The surface covered by this binder was a largely hydrophobic patch on a DUF3368 domain-containing protein from Gammaproteobacteria, formed by one face of a helix, nearby strands and loops, and the start of the chain. The binder was a nanobody of 116 residues, numbered here sequentially, as is the target, and not by an antibody scheme. All structures and effects on binding were a model's predictions, presumably reasonable ones, and none was measured.

Target sequence: MKRVTLIIPDAGPLISLGKVNRLDILLKLDLPIYIIDQVYFEVTREPAYQDAQIIKQFVKAYPEQVKIVETQVGHLASLEREHNSSARQRQLGDAAITDFLSNQLHEIVKSSEPVLLLFEDTDLTKMNIVLRGNVHLLSTKALLIGMENIGLIESEATVWEAIIASGRKPSNEILDKPAPAIYGGSYWQGSAKKGSQRRLEKTD

Starting binder: QVQLVESGGGLVQPGGRLRLSCAASGFTGGILSVQWYRQSPGTERELVAAINFFFGSTDYGDSVKGRFTISRDNAKTTVYLEMNSLKPEDTATYYCSATKGLREYWGRGTQVTVSS

A model of the two together, with the target as the first chain:
Amino acid sequence: MKRVTLIIPDAGPLISLGKVNRLDILLKLDLPIYIIDQVYFEVTREPAYQDAQIIKQFVKAYPEQVKIVETQVGHLASLEREHNSSARQRQLGDAAITDFLSNQLHEIVKSSEPVLLLFEDTDLTKMNIVLRGNVHLLSTKALLIGMENIGLIESEATVWEAIIASGRKPSNEILDKPAPAIYGGSYWQGSAKKGSQRRLEKTD
Amino acid sequence: QVQLVESGGGLVQPGGRLRLSCAASGFTGGILSVQWYRQSPGTERELVAAINFFFGSTDYGDSVKGRFTISRDNAKTTVYLEMNSLKPEDTATYYCSATKGLREYWGRGTQVTVSS
């Protein structure tokens, strides 16, 4: 049996849930939450922002379930900031996620164990990270729908509308898609036949 | 403590029908999925069907696709396996499994025997 073993939030879901003070939703699945170091830096770099403060407090409040994970990309970015105040460090969060997935994930989870990568920017699905068969991409909207489906929140619509009302404009796509066909299969199923391959399919 | 109880097994002739039930108790929400497995003596357990509550999807083993249907009731405490066009090779002990967080829970099983 294949089951989700890890949650990796990108910046979008952290900011959106932070702005409405609902980061508690991420805890309700009782799964480890790994925040990539460069992603954490990017969402907390402006300490005057209320969501940045909420995200920082969230990480400090739940050290048993939420961990900041160091990456080579994040480490090099940090050193560069200390020695050269250049402003050209945009989009390094995605590169750090890719670094983690490529070089570190296999030490933490089996290739047969799916992980949830939470995102709001559809361009993330075009990155090479979708080539990993055990990474399931899940939008903030799809996460909230799933949480309501299993009774861990009362209403996805209420949370989603609060996110929109906060001034955020995340994609309203219900994106719950497996990796490309080379890694297809049902998300919660290991392939009935082929090792660690899986895809998410909807059947009635 | 959470418990899963299977029921609905029995003896049926080839081509017959059965409906298995998996009743869950002691959960406070958060069941991600429920699965049916089966095992014949001397073999490994094999996945028969799964329903994913989080995504709302189902999946089936190749040997039962088109003949078996997994579903749940609206109260979400019971999962069913509708078994149609039963064959002698479907004879096994059927187990229900539920996934919550990192944990997997198992029922004690119910026997299905397909014989003339």
């Amino acid at each position: 049996m294949k089951r989700v073993t890890l949650i990796i939030p990108d910046a979008g879901p952290l900011i959106s849930l932070g702005k409405v003070n609902r980061l508690d939703i991420l805890l309700k699945l009782d799964l480890p939450i790994y925040i990539i170091d460069q992603v954490y830096f990017e969402v907390t770099r402006e300490p005057a922002y209320q969501d940045a403060q909420i995200i920082k407090q969230f990480v400090k409040a739940y050290p048993e379930q939420v961990k900041i994970v160091e990456t080579q990309v994040g480490h090099l970015a940090s050193l560069e900031r200390e020695h050269n105040s250049s402003a050209r460090q945009r989009q390094l969060g995605d590169a750090a996620i890719t670094d983690f997935l490529s070089n570190q994930l296999h030490e933490i989870v089996k290739s047969s164990e799916p992980v949830l990568l939470l995102f709001e920017d559809t361009d993330l699905t075009k990155m090479n990270i979708v080539l990993r068969g055990n990474v399931h991409l899940l939008s903030t909207k799809a996460l909230l729908i799933g949480m309501e489906n299993i009774g861990l929140i009362e209403s996805e619509a209420t949370v989603w509308e609060a996110i929109i009302a906060s001034g955020r404009k995340p994609s309203n796509e219900i994106l719950d898609k497996p990796a490309p066909a080379i890694y297809g299969g049902s998300y919660w199923q290991g392939s009935a036949k082929k090792g660690s391959q899986r895809r998410l399919e909807k059947t009635d | 403590q959470v418990q899963l109880v299977e029921s609905g097994g029995g003896l049926v002739q080839p081509g017959g029908r059965l409906r298995l039930s998996c009743a869950a108790s002691g959960f406070t929400g958060g069941i991600l999925s429920v699965q049916w497995y089966r095992q014949s003596p001397g073999t490994e357990r094999e996945l028969v069907a799964a329903i994913n509550f989080f995504f709302g999807s189902t999946d089936y083993g190749d040997s039962v696709k088109g003949r078996f249907t997994i579903s749940r009731d609206n109260a979400k405490t019971t999962v069913y396996l509708e078994m149609n066009s039963l064959k002698p090779e479907d004879t096994a002990t059927y187990y229900c499994s539920a996934t919550k967080g990192l944990r997997e829970y198992w029922g004690r099983g119910t026997q299905v025997t397909v014989s003339s």

At the start, binder Gly30 in CDR1 made a backbone-to-backbone hydrogen bond with target Ile150. In CDR2, Phe54 lay among target Leu29, Leu138, Leu143, Gly146, Met147, Ile150 and Trp188, with a backbone hydrogen bond to Asn149, and binder Phe55 sat beside it. In CDR3, Thr99 and Leu102 met target Arg3, and Leu102 also touched target Thr5, Leu31 and Pro32. A script chose the substitutions, applying each round to the best design so far.

In round 1, F53W+F55E in the binder was expected to lower affinity for the target sharply. Binder Phe53 had only grazed target Asn149 and Ile150, while Phe55 had rested against His136, Leu138, Asp176 and Trp188. The variant could not be placed with confidence. A glutamate near Asp176 may have been repelled, or the tryptophan may have been too bulky, but the two effects could not be separated.

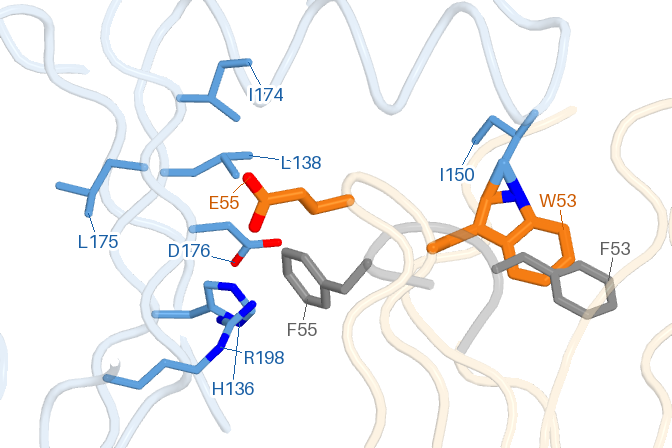
F53W+F55E near target His136, Leu138, Ile150 and Asp176, with old side chains in gray, new ones in orange and target residues in blue. Only one of the repeated predictions is pictured each time, with dashes for its possible hydrogen bonds; only those that persist from model to model count as bonds in the text.

With G29R, in round 2, the predicted association with the target seemed to improve. Binder Gly29 had made only glancing contact with target Ile150 and Leu152. Arg29 formed a hydrogen bond to the backbone of target Gly151, and the pose shifted. A long hydrogen-bond donor plausibly suited the exposed backbone of this loop. This variant became the best design so far.

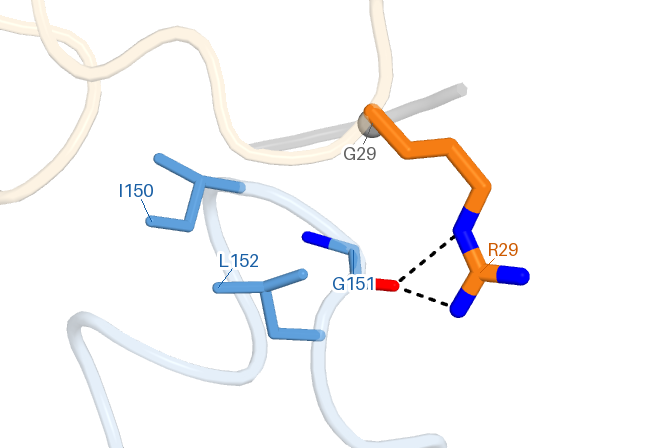
G29R near target Ile150, Gly151 and Leu152, with the old binder laid onto the new pose.

Round 3 tested F54T, and predicted binding was, tentatively, much reduced. Binder Phe54 had been surrounded by target Leu29, Leu138, Leu143, Gly146, Met147 and Ile150, and with threonine no reliable pose emerged. A short, partly polar side chain probably left this hydrophobic pocket unfilled. Phe54 stayed.

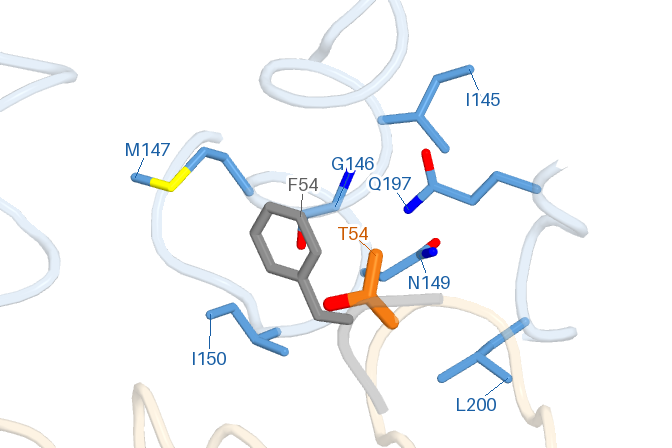
F54T near target Gly146, Met147, Asn149 and Ile150, with the variant laid onto the earlier design's pose.

In round 4, G30Y+F53I was expected to weaken binding greatly. Binder Gly30 had supplied the backbone hydrogen bond to target Ile150, whereas Phe53 had hardly engaged Asn149 and Ile150. The model found no convincing arrangement for the variant, and this round alone could not assign the loss to either substitution.

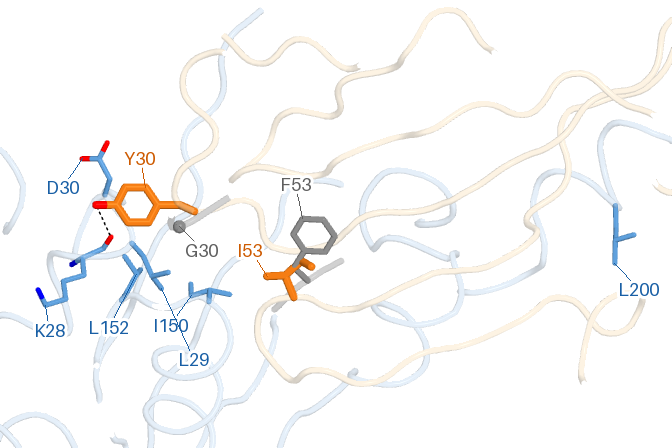
G30Y+F53I near target Lys28, Leu29, Ile150 and Leu152.

With L32F+F53I, in round 5, the modelled association appeared to strengthen. Binder Leu32 had only brushed target Leu29 and Ile150, but Phe32 settled against target Val4 and Leu29. Ile53 fitted against target Asn149 and Ile150 and made a backbone hydrogen bond to Asn149, and the pose shifted again. A larger hydrophobic group at one position and a more compact one at the other may together have improved the fit. Both were carried forward.

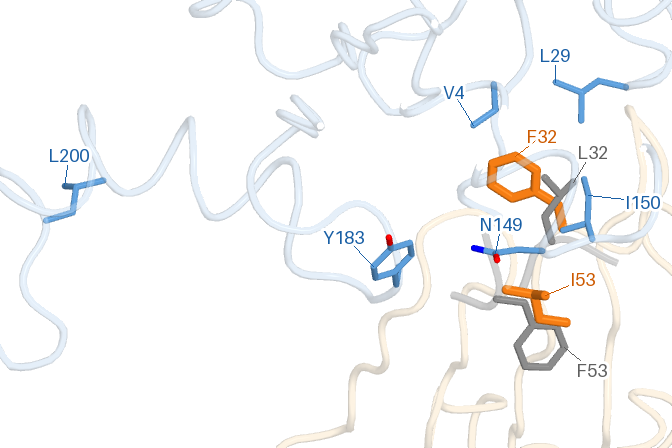
L32F+F53I near target Val4, Leu29, Asn149 and Ile150.

Predicted binding after G30Y alone, in round 6, was tentatively far weaker. The bond between the backbones of binder Gly30 and target Ile150 gave way to a complex with no dependable pose. Glycine permits close approach and backbone angles that other residues disfavor, and either property may have mattered. This also made tyrosine the likelier cause of the loss in round 4.

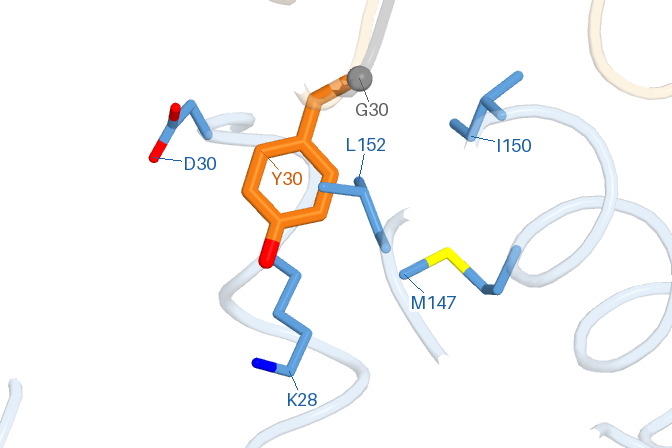
G30Y near target Lys28, Asp30, Ile150 and Leu152, with the variant laid onto the earlier design's pose.

In round 7, G30Y+I31W was expected to cut affinity severely. Binder Ile31 had lain at the fringe of target Ile150, next to the hydrogen bond made by Gly30. Again the binder's position was uncertain. Since G30Y had done as much by itself, the round showed only that tryptophan did not rescue it.

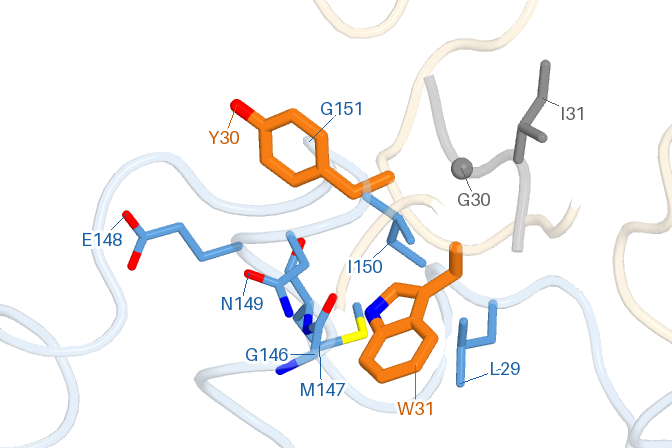
G30Y+I31W near target Leu29, Asn149, Ile150 and Gly151, with the variant laid onto the earlier design's pose.

With R29G+F32L, in round 8, the computed association seemed to deteriorate markedly. These substitutions restored two starting residues while keeping Ile53. Binder Phe32 had pressed against target Val4 and Leu29, whereas Leu32 scarcely reached Leu29 and Ile150. Arg29 had been only lightly engaged in the parent's pose, as was the glycine that replaced it. The contacts thus pointed toward the lost ring, although the pair was not separated. Ile53 evidently could not sustain the gains by itself, and Arg29 and Phe32 were kept.

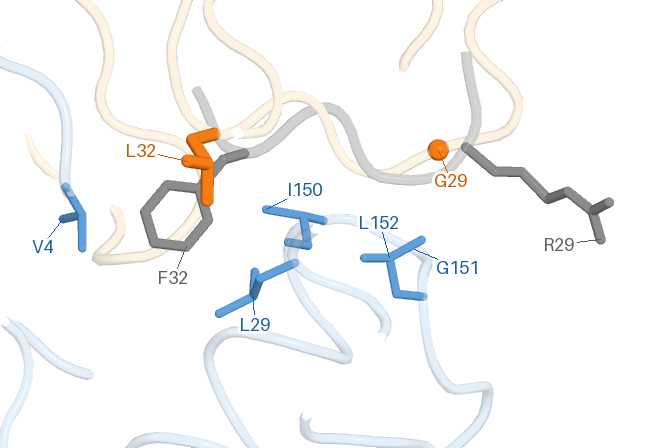
R29G+F32L near target Val4, Leu29, Ile150 and Gly151.

Round 9 brought F54R+F55L, after which predicted binding was, tentatively, greatly reduced. Binder Phe54 had occupied the hydrophobic pocket, and Phe55 had leaned on target His136 and Asp176. No trustworthy pose remained. Burying a charge among leucines and a methionine is costly, so Arg54 was a reasonable suspect, but Leu55 may have contributed.

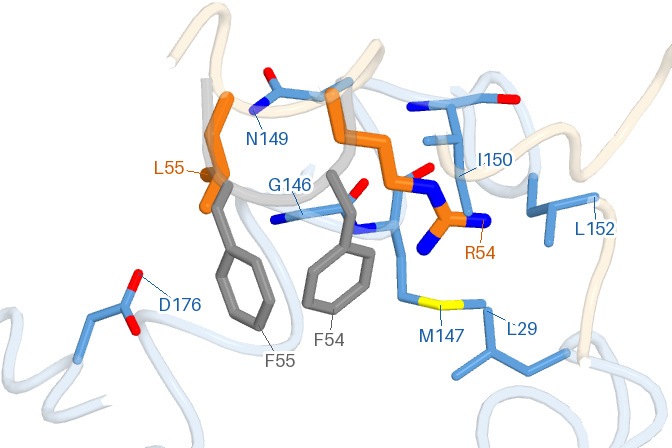
F54R+F55L near target Leu29, Met147, Ile150 and Asp176, with the variant laid onto the earlier design's pose.

In round 10, N52I+S57R was expected to raise affinity for the target. Neither binder Asn52 nor Ser57 had kept a steady contact. Ile52 now lay against target Tyr187, while Arg57 formed a salt bridge with target Asp176, hydrogen-bonded to the backbone of Trp188 and touched Ala192. Binder Gln35 also regained a contact with target Met1. The pair apparently extended the interface by matching a hydrophobic group to a ring and a positive charge to an acid, though their separate shares were unknown. This became the best design so far.

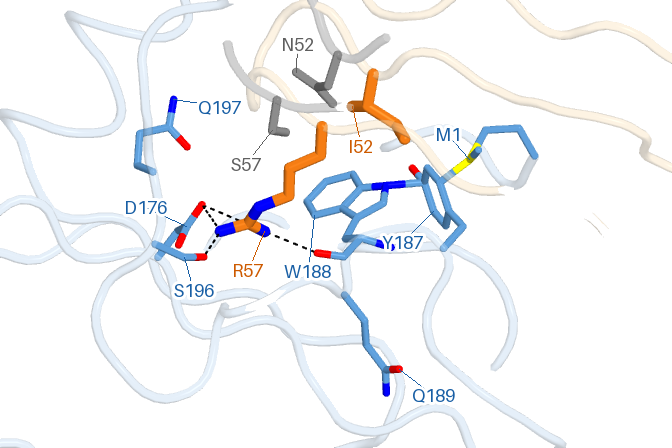
N52I+S57R near target Asp176, Tyr187 and Trp188.

With G30F, in round 11, the predicted association appeared to worsen considerably. Binder Phe30 found contacts with target Gly151 and Leu152, but the backbone hydrogen bond that Gly30 had made to Ile150 was gone. Phenylalanine lacks tyrosine's hydroxyl, so the shared problem was probably the bulky ring or the loss of glycine's flexibility. Gly30 remained.

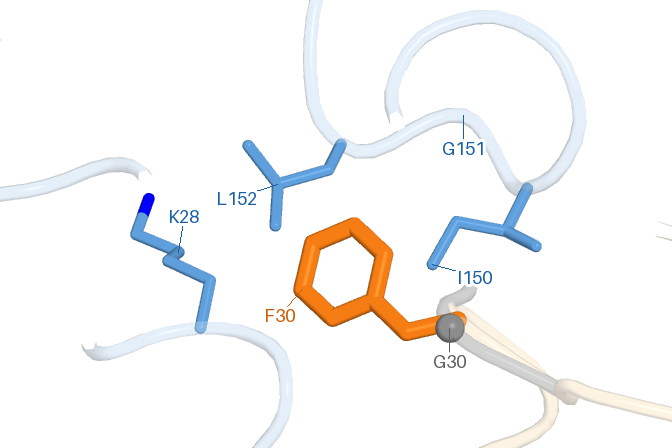
G30F near target Ile150, Gly151 and Leu152.

Modelled binding after F55I, in round 12, was tentatively reduced. Binder Phe55 had spanned target Leu138, Asp176 and Trp188. Ile55 kept Trp188 and met Gln197 but lost the other two, and the hydrogen bond from binder Arg29 to target Gly151 also disappeared. Hydrophobicity alone seemed insufficient here, perhaps because a branched side chain could not cover what the flat ring had. The substitution was dropped.

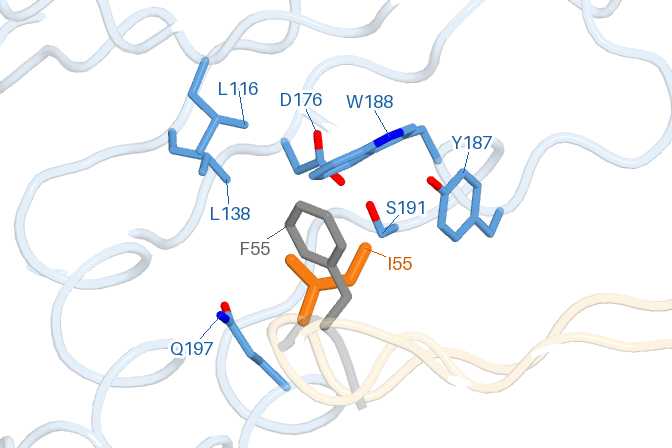
F55I near target Leu138, Asp176, Trp188 and Gln197.

In round 13, I31V+F32Y was expected to lower affinity. Binder Val31 skimmed target Ile150 just as Ile31 had. Phe32 had by then been lying against target Val4 and Trp188, and Tyr32 retained only Val4. The added hydroxyl may have suited this nonpolar spot poorly, although an effect of valine could not be excluded. Neither was kept.

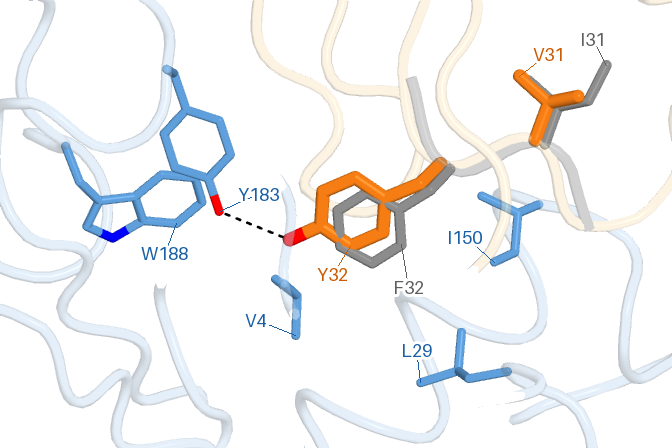
I31V+F32Y near target Val4, Leu29, Ile150 and Trp188.

With S33Y+D59L, in round 14, the computed association seemed to decline steeply. Binder Ser33 had no steady contact, whereas Tyr33 lay along target Met1, Lys2 and Arg3 and hydrogen-bonded to the Lys2 backbone. Binder position 59 stayed marginal, moving from target Ser186 and Tyr187 toward Trp188, Gln189 and Ser191. As the pose shifted, binder Phe32 gained target Leu29 and binder Gln35 bonded to the Met1 backbone, but binder Ile52 lost Tyr187. These contacts did not readily explain so large a decline, and the pair was discarded.

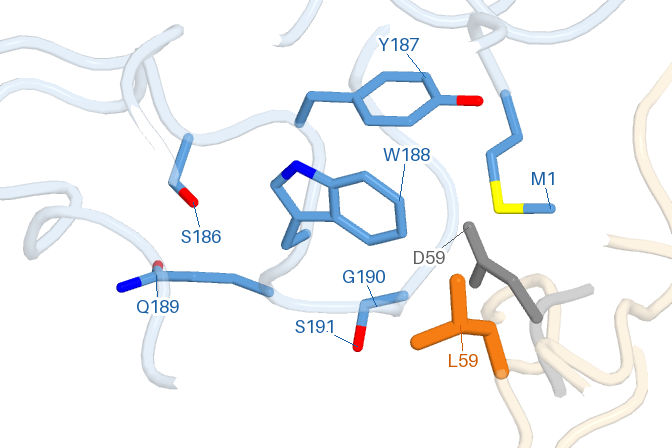
D59L near target Ser186, Tyr187, Trp188 and Gln189.

Predicted binding after F55P, in round 15, was tentatively much poorer. Binder Phe55 had covered target Leu138, Asp176 and Trp188, and with proline the model could not settle on a pose. Proline removed the aromatic surface, as isoleucine had, and its rigid backbone may additionally have distorted the loop carrying Phe54.

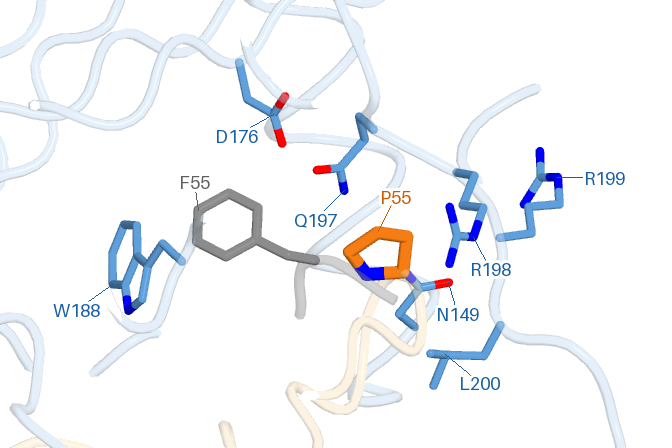
F55P near target Asp176, Trp188 and Gln197, with the variant laid onto the earlier design's pose.

The best design overall came from round 10 and carried G29R+L32F+N52I+F53I+S57R. It was predicted to bind far better than the starting nanobody, with a confidently modelled interface.

Final binder: QVQLVESGGGLVQPGGRLRLSCAASGFTRGIFSVQWYRQSPGTERELVAAIIIFFGRTDYGDSVKGRFTISRDNAKTTVYLEMNSLKPEDTATYYCSATKGLREYWGRGTQVTVSS

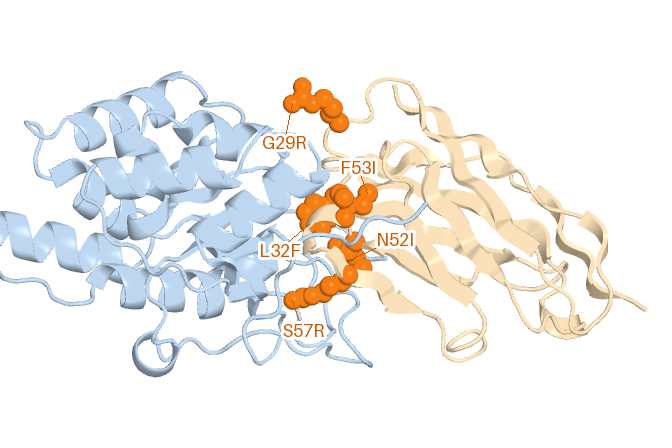
The whole final complex, with the target in pale blue, the binder in pale orange and side chains that differ from the start as orange spheres.

For this target, the predictions favored phenylalanine at binder position 54, filling the pocket lined by target Leu29, Leu138, Leu143 and Met147, and another at 55, across Leu138, Asp176 and Trp188. They favored glycine at binder position 30 for its backbone bond to target Ile150, and arginine at 29 within reach of the Gly151 backbone. Two further gains came in pairs: binder Phe32 near target Val4 with a compact Ile53 against Asn149 and Ile150, and a hydrophobic Ile52 on target Tyr187 with a positive Arg57 at Asp176. Binder Thr99 and Leu102 held the region around target Arg3 in both the starting and final designs but were never varied.

The predictions disfavored aromatic rings at binder position 30, a small polar residue and probably a charge at 54, and replacement of the ring at 55. They also cautioned against adding contacts for their own sake, since new ones could come with a shifted pose and weaker modelled binding.